Designing a nanobody against a DUF3795 domain-containing protein

The target, a DUF3795 domain-containing protein or one domain of it: MILTKCGYRCDLCLAYKGNIEKEDKRQILSDGWYKYFGFRIEPKDIMCEGCVSCDNPKLIDDNCPVRPCVISKDIKNCAYCGEYVCEKLLQRIVDYDEKINFDHSNIPGEDYENIVKPYESKKRLEEIRKRITRR

The starting nanobody: EVQLVESGGGLVQPGGSLRLSCAASGYPFSKLFFGWYRQAPGKGREFVAAINTGGLTAYADSVKGRFTISRDNSKNTVYLQMNSLRAEDTAVYYCAAQLGLFGGERYWGQGTQVTVSS

Predicted structure:
Amino acid sequence: MILTKCGYRCDLCLAYKGNIEKEDKRQILSDGWYKYFGFRIEPKDIMCEGCVSCDNPKLIDDNCPVRPCVISKDIKNCAYCGEYVCEKLLQRIVDYDEKINFDHSNIPGEDYENIVKPYESKKRLEEIRKRITRR
Amino acid sequence: EVQLVESGGGLVQPGGSLRLSCAASGYPFSKLFFGWYRQAPGKGREFVAAINTGGLTAYADSVKGRFTISRDNSKNTVYLQMNSLRAEDTAVYYCAAQLGLFGGERYWGQGTQVTVSS
């Protein structure tokens, strides 16, 4: 499991270098990003090294407001931040929830696994926060 | 290209209320992240409130409990309900929108003036 600073799963993301090398599904990702999130990157231009891989990774979002913030606070991810949920993190919360995101209420299982699940950060961060408070 | 038009600003007495509206066009409304920002004379632009595609909200500490952001996807409109207004809320209020998962460039409206004065 490769968890980003904002709570995404690089191990599930079809843009992750390791996943491209195993099986190249970038056309599915390009179409899925357009369908569900409204932006398009051509398959040949899709490659992400992951925000926790090294000091200066190649990322899909090179203007991410969360990564610099998390690094500057010397915390592992946004679950450890006292300002949870701030405007920076809210920009990147796209968690699927039938009560909140009705536009995705009938998502095919393959689209869920490939396009939605990798970016369901709020649930993951909340689970981590619960563990922190229990200890 | 996303186009944003704010309305509802004006002059109001301290303790009063205003509702700002932001009409969005040029992109599917339900896929946009929205925020309200404000800029007082001689100051930088500051965050006020934001709402994501799923309706989750965040507020600046200075407006919590007084301001409410909402969205109506059927009208392609974002609202900022401002109650218990104070002189320090005087500013030009801007609506902003952002595409999708990885952010990208923000689109800004022209702004609407809110003046709180007795």

At the site, the nanobody's CDR3 loop sets Leu101 and Phe102 against a largely aromatic patch that includes target Tyr8, Trp33, Phe37, Phe39 and Tyr119. Binder Phe33, Asn52 and Leu56 gather around target Leu90, while binder Tyr37, Phe47 and Arg106 meet target Glu87. Numbering is sequential along each chain and follows no antibody scheme.

Every structure and outcome here is computed, with nothing measured in an assay. Each step mutates the incumbent, the best design so far, and is compared with it.

Step 1. Q: Will the target be bound less tightly after Lys31 to Asp, Phe33 to His and Gly54 to Ile? A: Yes, far less tightly in the prediction, so the starting design stays. Lys31 hydrogen-bonds to the backbone of target Lys35, Phe33 rests on target Leu90 and Gln91, and Gly54 makes little contact. The variant has no reliable placement, so the charge reversal, the more polar ring and the added bulk all remain suspects.

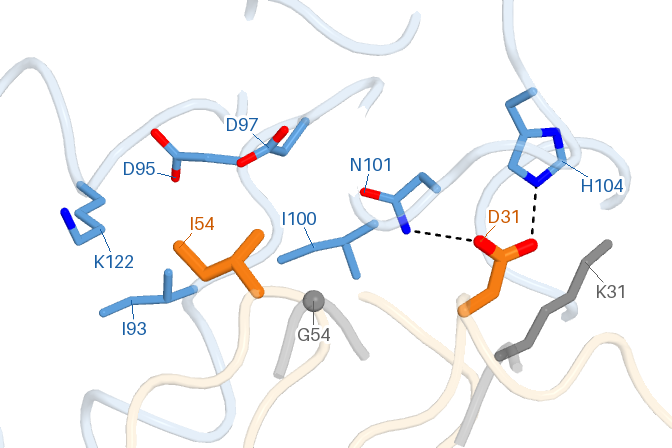
Lys31 to Asp and Gly54 to Ile, with old side chains gray, new ones orange, and target residues including Ile100, Asn101 and His104 blue. Here and below, any dashes link polar atoms that lie close in one sampled model; the text follows the consensus of the predictions, so the two can differ.

Step 2. Q: Do Ser30 to Thr, Gly54 to Tyr and Gly100 to Glu tend to improve or spoil binding? A: They improve predicted binding, and all three carry forward. Where the glycines hardly reach the target, Tyr54 lies against target Val94 and Asp95, and Glu100 against target Phe37. Position 30 makes no consistent contact either way. The added packing may outweigh the loss of binder Asn52's hydrogen bond and some of Leu56's contacts.

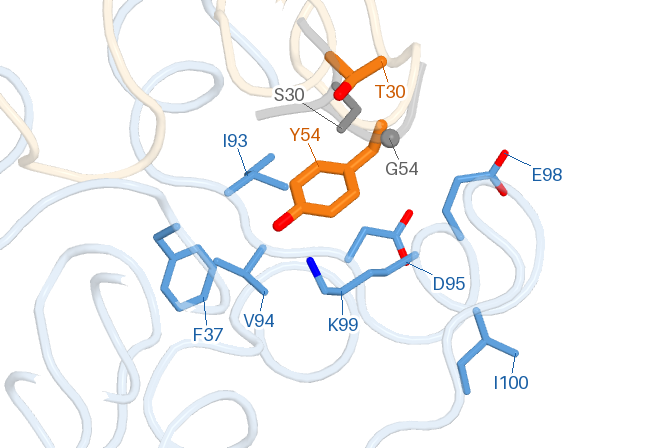
Gly54 to Tyr and Ser30 to Thr, with target Phe37, Val94 and Asp95.

Step 3. Q: Would Phe102 to Leu disrupt binding? A: Yes, modelled binding weakens, and Phe102 stays. The ring reaches target Tyr8, Trp33, Phe39, Ile60 and Asp61, whereas leucine keeps only Phe39 and Asp61. Binder Leu101 also loses target Tyr119. Leucine is hydrophobic too, but apparently lacks the breadth to cover this patch.

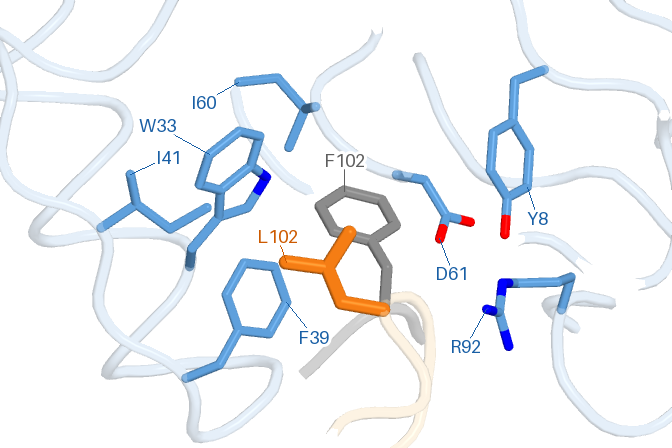
Phe102 to Leu, with target Tyr8, Trp33, Phe39, Ile60 and Asp61.

Step 4. Q: Will the target be held less tightly after Gly103 to Leu? A: Yes, the predicted hold is looser, so the glycine remains. Leucine packs against target Phe39, which glycine only grazes, so the contacts do not explain the loss. Perhaps the loop needs glycine's backbone freedom.

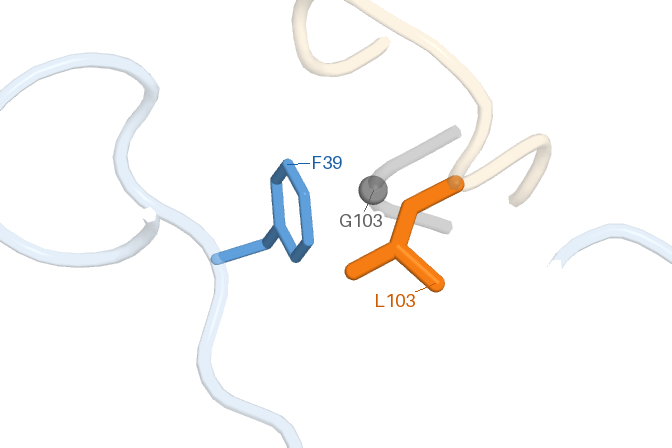
Gly103 to Leu, with target Phe39.

Step 5. Q: Do Tyr54 to Asn, Ala58 to Val and Glu100 to Pro help or harm binding? A: They are predicted to help, and this variant becomes the incumbent. Asn54 trades ring packing for hydrogen bonds to target Asn101 and the Asp95 backbone. Val58 settles against target Val85, Cys86 and Leu90, which alanine scarcely reaches, and Pro100 keeps the contact with target Phe37. Binder Asn52 regains its bond to the backbone of target Ile93, and Leu101 picks up target Val94. No single mutation can claim the gain.

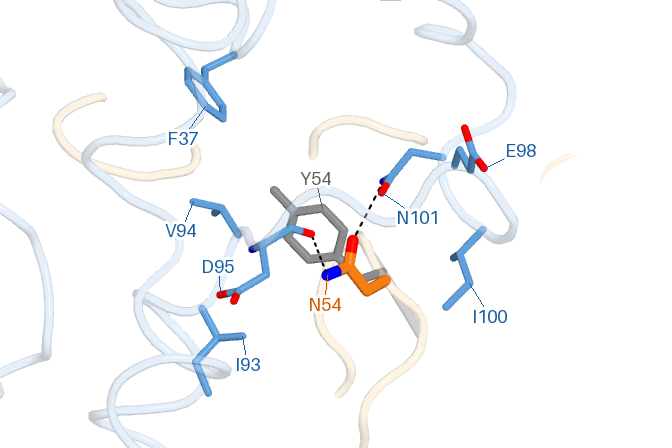
Tyr54 to Asn, with target Val94, Asp95 and Asn101.

Step 6. Q: Would Asn52 to Asp, Leu56 to Gln and Arg106 to His disrupt binding? A: Yes, computed binding suffers severely, and the incumbent stands. In the incumbent, Asn52 bonds to the backbone of target Ile93, Leu56 lies against target Leu90 and Lys122, and Arg106 forms a salt bridge with target Glu87. The variant's position is uncertain. Added polarity beside Leu90 or a lost charge pair could each be responsible.

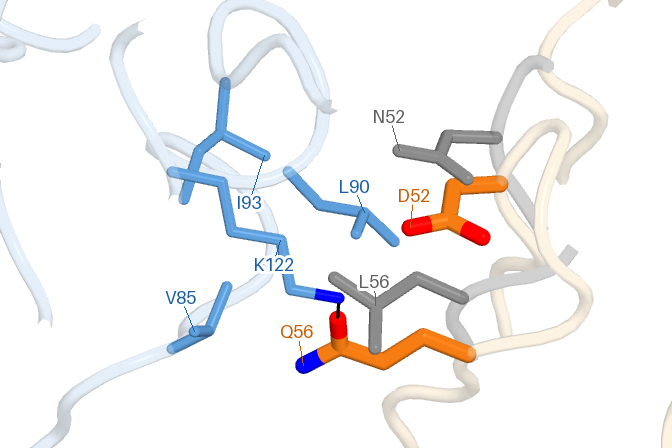
Leu56 to Gln and Asn52 to Asp, with target Leu90, Ile93 and Lys122.

Step 7. Q: Will the target be bound less tightly after Leu101 to Lys? A: Yes, predicted binding is much weaker, and Leu101 stays. Leucine nestles among target Tyr8, Phe37, Phe39, Val94 and Tyr119. Lysine keeps only Phe39 and Tyr119, though its backbone gains a hydrogen bond to target Arg92. Binder Phe102 also loses target Tyr8, and Pro100 shifts from target Phe37 to Val94. A charged tip probably suits this hydrophobic surface poorly.

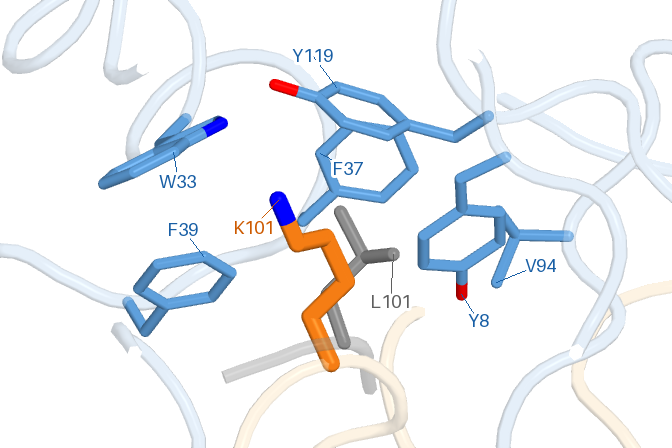
Leu101 to Lys, with target Tyr8, Phe37, Phe39, Val94 and Tyr119.

Step 8. Q: Does Thr57 to Phe tend to improve or spoil binding? A: It seems to do neither in the prediction, so Thr57 is kept. Both residues merely brush target Leu90, and the larger side chain finds nothing new to rest on.

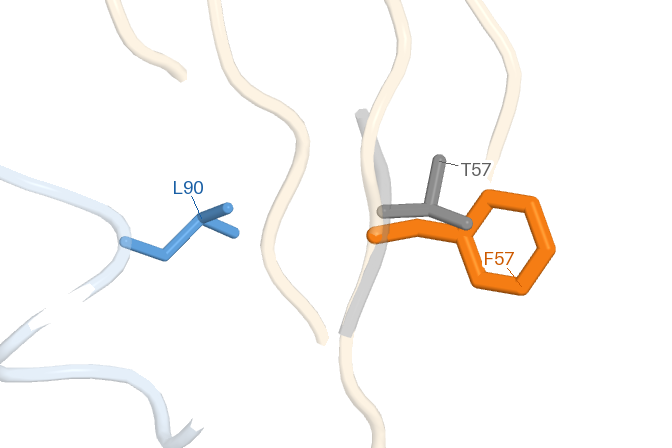
Thr57 to Phe, with target Leu90.

Step 9. Q: Would Phe102 to Tyr disrupt binding? A: No, modelled binding looks undisturbed, and the incumbent remains. Tyrosine keeps target Trp33, Phe39, Ile60 and Asp61, exchanging Tyr8 and Tyr119 for Arg92, while binder Leu101 swaps target Val94 for Trp33. Set beside step 3, this suggests that the aromatic ring matters and an added hydroxyl is tolerated.

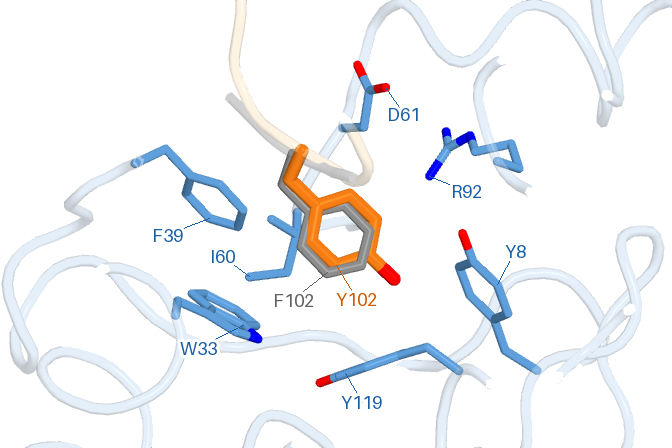
Phe102 to Tyr, with target Trp33, Phe39, Ile60, Asp61 and Arg92.

Step 10. Q: Will the target be held less tightly after Asn54 to Gly? A: No, about equally tightly by computation, and Asn54 stays. Glycine gives up the hydrogen bonds to target Asp95 and Asn101 and only skims target Ile100. Those bonds appear to add little, perhaps because water satisfies the same groups just as well.

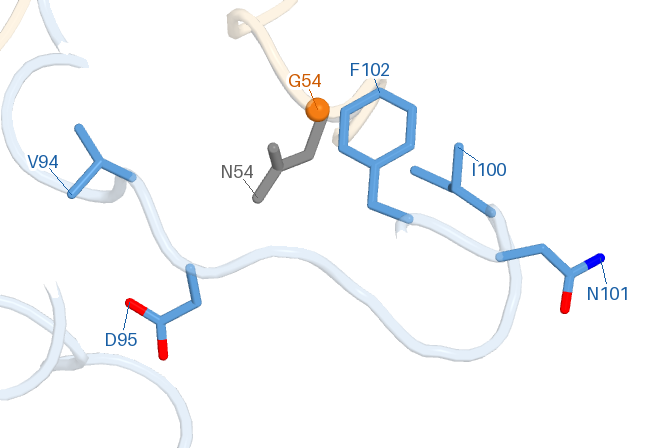
Asn54 to Gly, with target Asp95, Ile100 and Asn101.

Step 11. Q: Do Thr30 to Ser, Gln98 to Ser and Pro100 to Thr improve or spoil binding? A: They seem to do neither to predicted binding, and none is kept. Position 30, which by now hydrogen-bonds to target Asp103, does so with either residue. Ser98 loses the bond to target Gln91, but Thr100 bonds to that residue's backbone and leans on target Val94 in place of Phe37. Binder Lys31 gains target Phe37, while Phe102 loses target Tyr8 and Tyr119. The gains and losses may cancel.

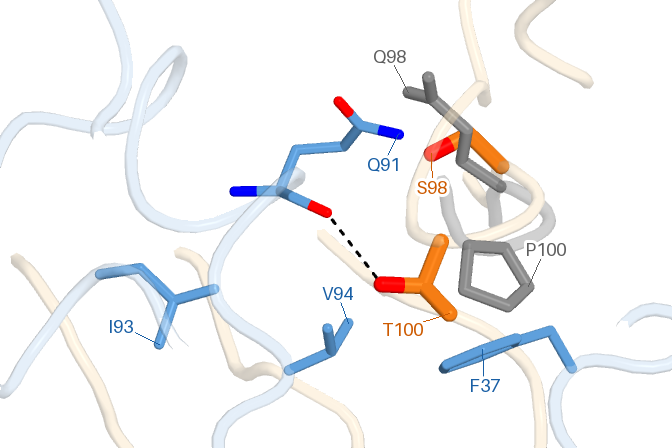
Pro100 to Thr and Gln98 to Ser, with target Phe37, Gln91 and Val94.

Step 12. Q: Would Thr53 to Ile disrupt binding? A: No, it enhances predicted binding and joins the incumbent. Threonine only grazes target Ile93, whereas isoleucine packs against target Val94. Binder Tyr27 also gains a hydrogen bond to the backbone of target Phe39. This lone mutation earns the credit, plausibly by giving the valine a larger, nonpolar partner.

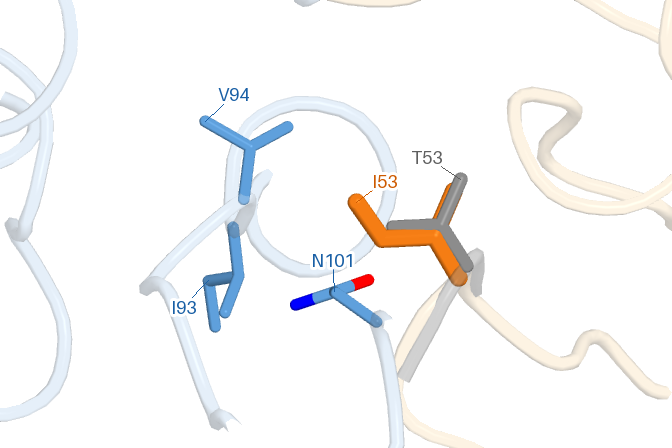
Thr53 to Ile, with target Ile93, Val94 and Asn101.

Step 13. Q: Will the target be bound less tightly after Ile53 to Leu? A: No, expected binding is about the same, and Ile53 stays. Leucine also rests on target Val94, and binder Arg106 adds a hydrogen bond to target Gln91. Hydrophobic bulk seems to count for more here than where the side chain branches.

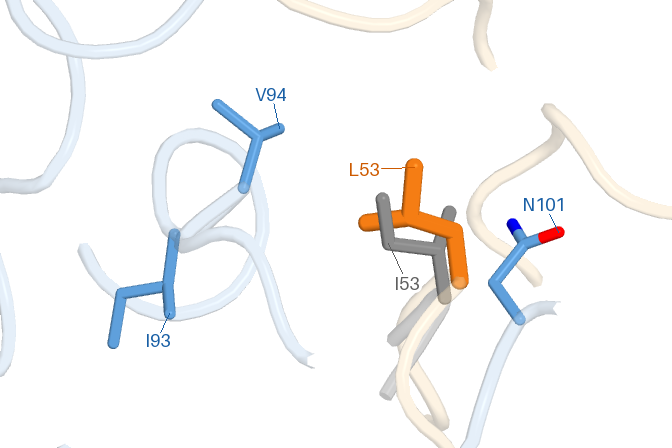
Ile53 to Leu, with target Ile93, Val94 and Asn101.

Step 14. Q: Do Ile53 to Tyr, Leu56 to Tyr and Leu101 to Tyr help or harm binding? A: They harm modelled binding greatly, and all are dropped. Tyr53 keeps target Val94 and bonds to its backbone, and Tyr56 keeps target Lys122 while trading Leu90 for Ile93. Tyr101 loses leucine's close packing and makes only glancing contacts. Binder Lys31 also loses its bond to target His104, and Phe102 loses target Asp61. A poor fit at 101 is a likely cause, though it is not isolated.

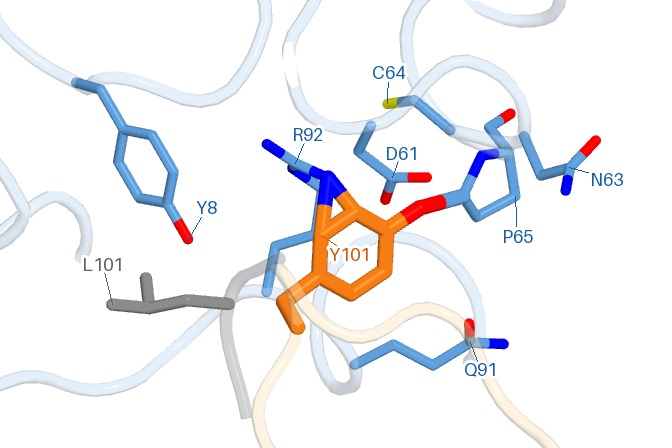
Leu101 to Tyr, with target Tyr8, Asp61, Gln91 and Arg92.

Step 15. Q: Would Asn52 to Arg, Gln98 to Leu and Gly103 to Ser disrupt binding? A: Yes, predicted binding falls sharply, and the incumbent holds. No dependable complex emerges, so only the old contacts offer clues. Arginine may be too long for Asn52's place by target Leu90 and Ile93, leucine's side chain cannot hydrogen-bond to target Gln91, and serine may restrict the loop beside target Phe39.

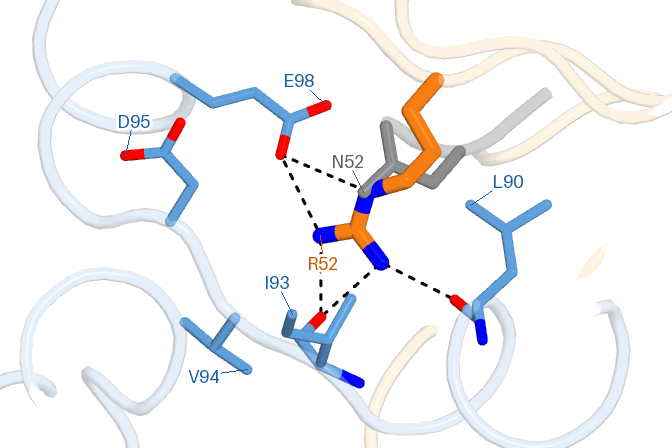
Asn52 to Arg, with target Leu90, Ile93 and Val94.

Step 16. Q: Will the target be held less tightly after Phe33 to Tyr, Asn54 to Asp and Pro100 to Glu? A: Yes, far less tightly by computation, and none carries forward. In the incumbent, Phe33 covers target Leu90 and Gln91, Asn54 bonds to the backbone of target Asp95, and Pro100 meets target Phe37. The variant cannot be placed with confidence. Glu100 is part of the improvement in step 2, so suspicion leans toward the hydroxyl at 33, an acid near target Asp95, or the combination.

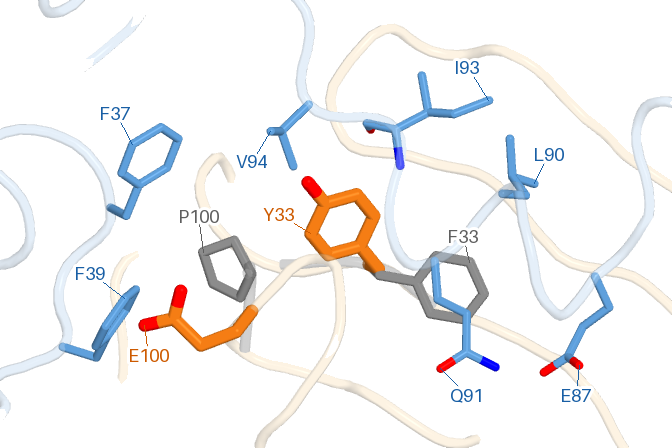
Pro100 to Glu and Phe33 to Tyr, laid onto the incumbent's pose, with target Phe37, Leu90 and Gln91.

The best design is the incumbent from step 12, which is predicted to bind far better than the start and has a confidently modelled interface. It carries Ser30 to Thr, Thr53 to Ile, Gly54 to Asn, Ala58 to Val and Gly100 to Pro.

Its sequence: EVQLVESGGGLVQPGGSLRLSCAASGYPFTKLFFGWYRQAPGKGREFVAAININGLTVYADSVKGRFTISRDNSKNTVYLQMNSLRAEDTAVYYCAAQLPLFGGERYWGQGTQVTVSS

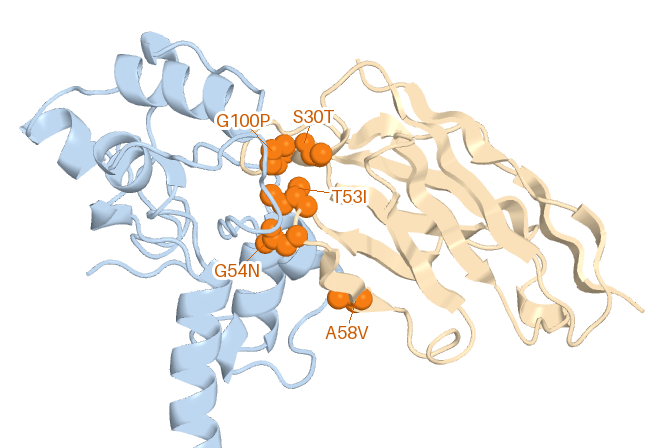
The whole final complex, with the target pale blue, the binder pale orange and the side chains that differ from the start as orange spheres.

The predictions favor a binder that fits the target's aromatic patch with leucine at 101 and an aromatic ring, phenylalanine or tyrosine, at 102, followed by glycine at 103. In CDR2 they favor isoleucine or leucine at 53 against target Val94. Valine at 58 plausibly helps against target Val85, Cys86 and Leu90, although it is never tested alone.

The best model also keeps binder Phe33, Asn52 and Leu56 around target Leu90, and binder Tyr37, Phe47 and Arg106 at target Glu87. Binder Tyr27 and Lys31 hydrogen-bond to the target backbone from Tyr36 to Phe39, and Lys31 pairs with target Asp103. These binder positions change only in groups or not at all, so their individual needs are less certain. There is more latitude at 54 and 57, and apparently at 30, 98 and 100.

The predictions disfavor lysine at 101, trading the ring at 102 for leucine, and bulk at 103. They also go strongly against every tested combination that alters Phe33, Asn52 or Leu56, so the safer course is to preserve that cluster and add modest hydrophobic packing beside it.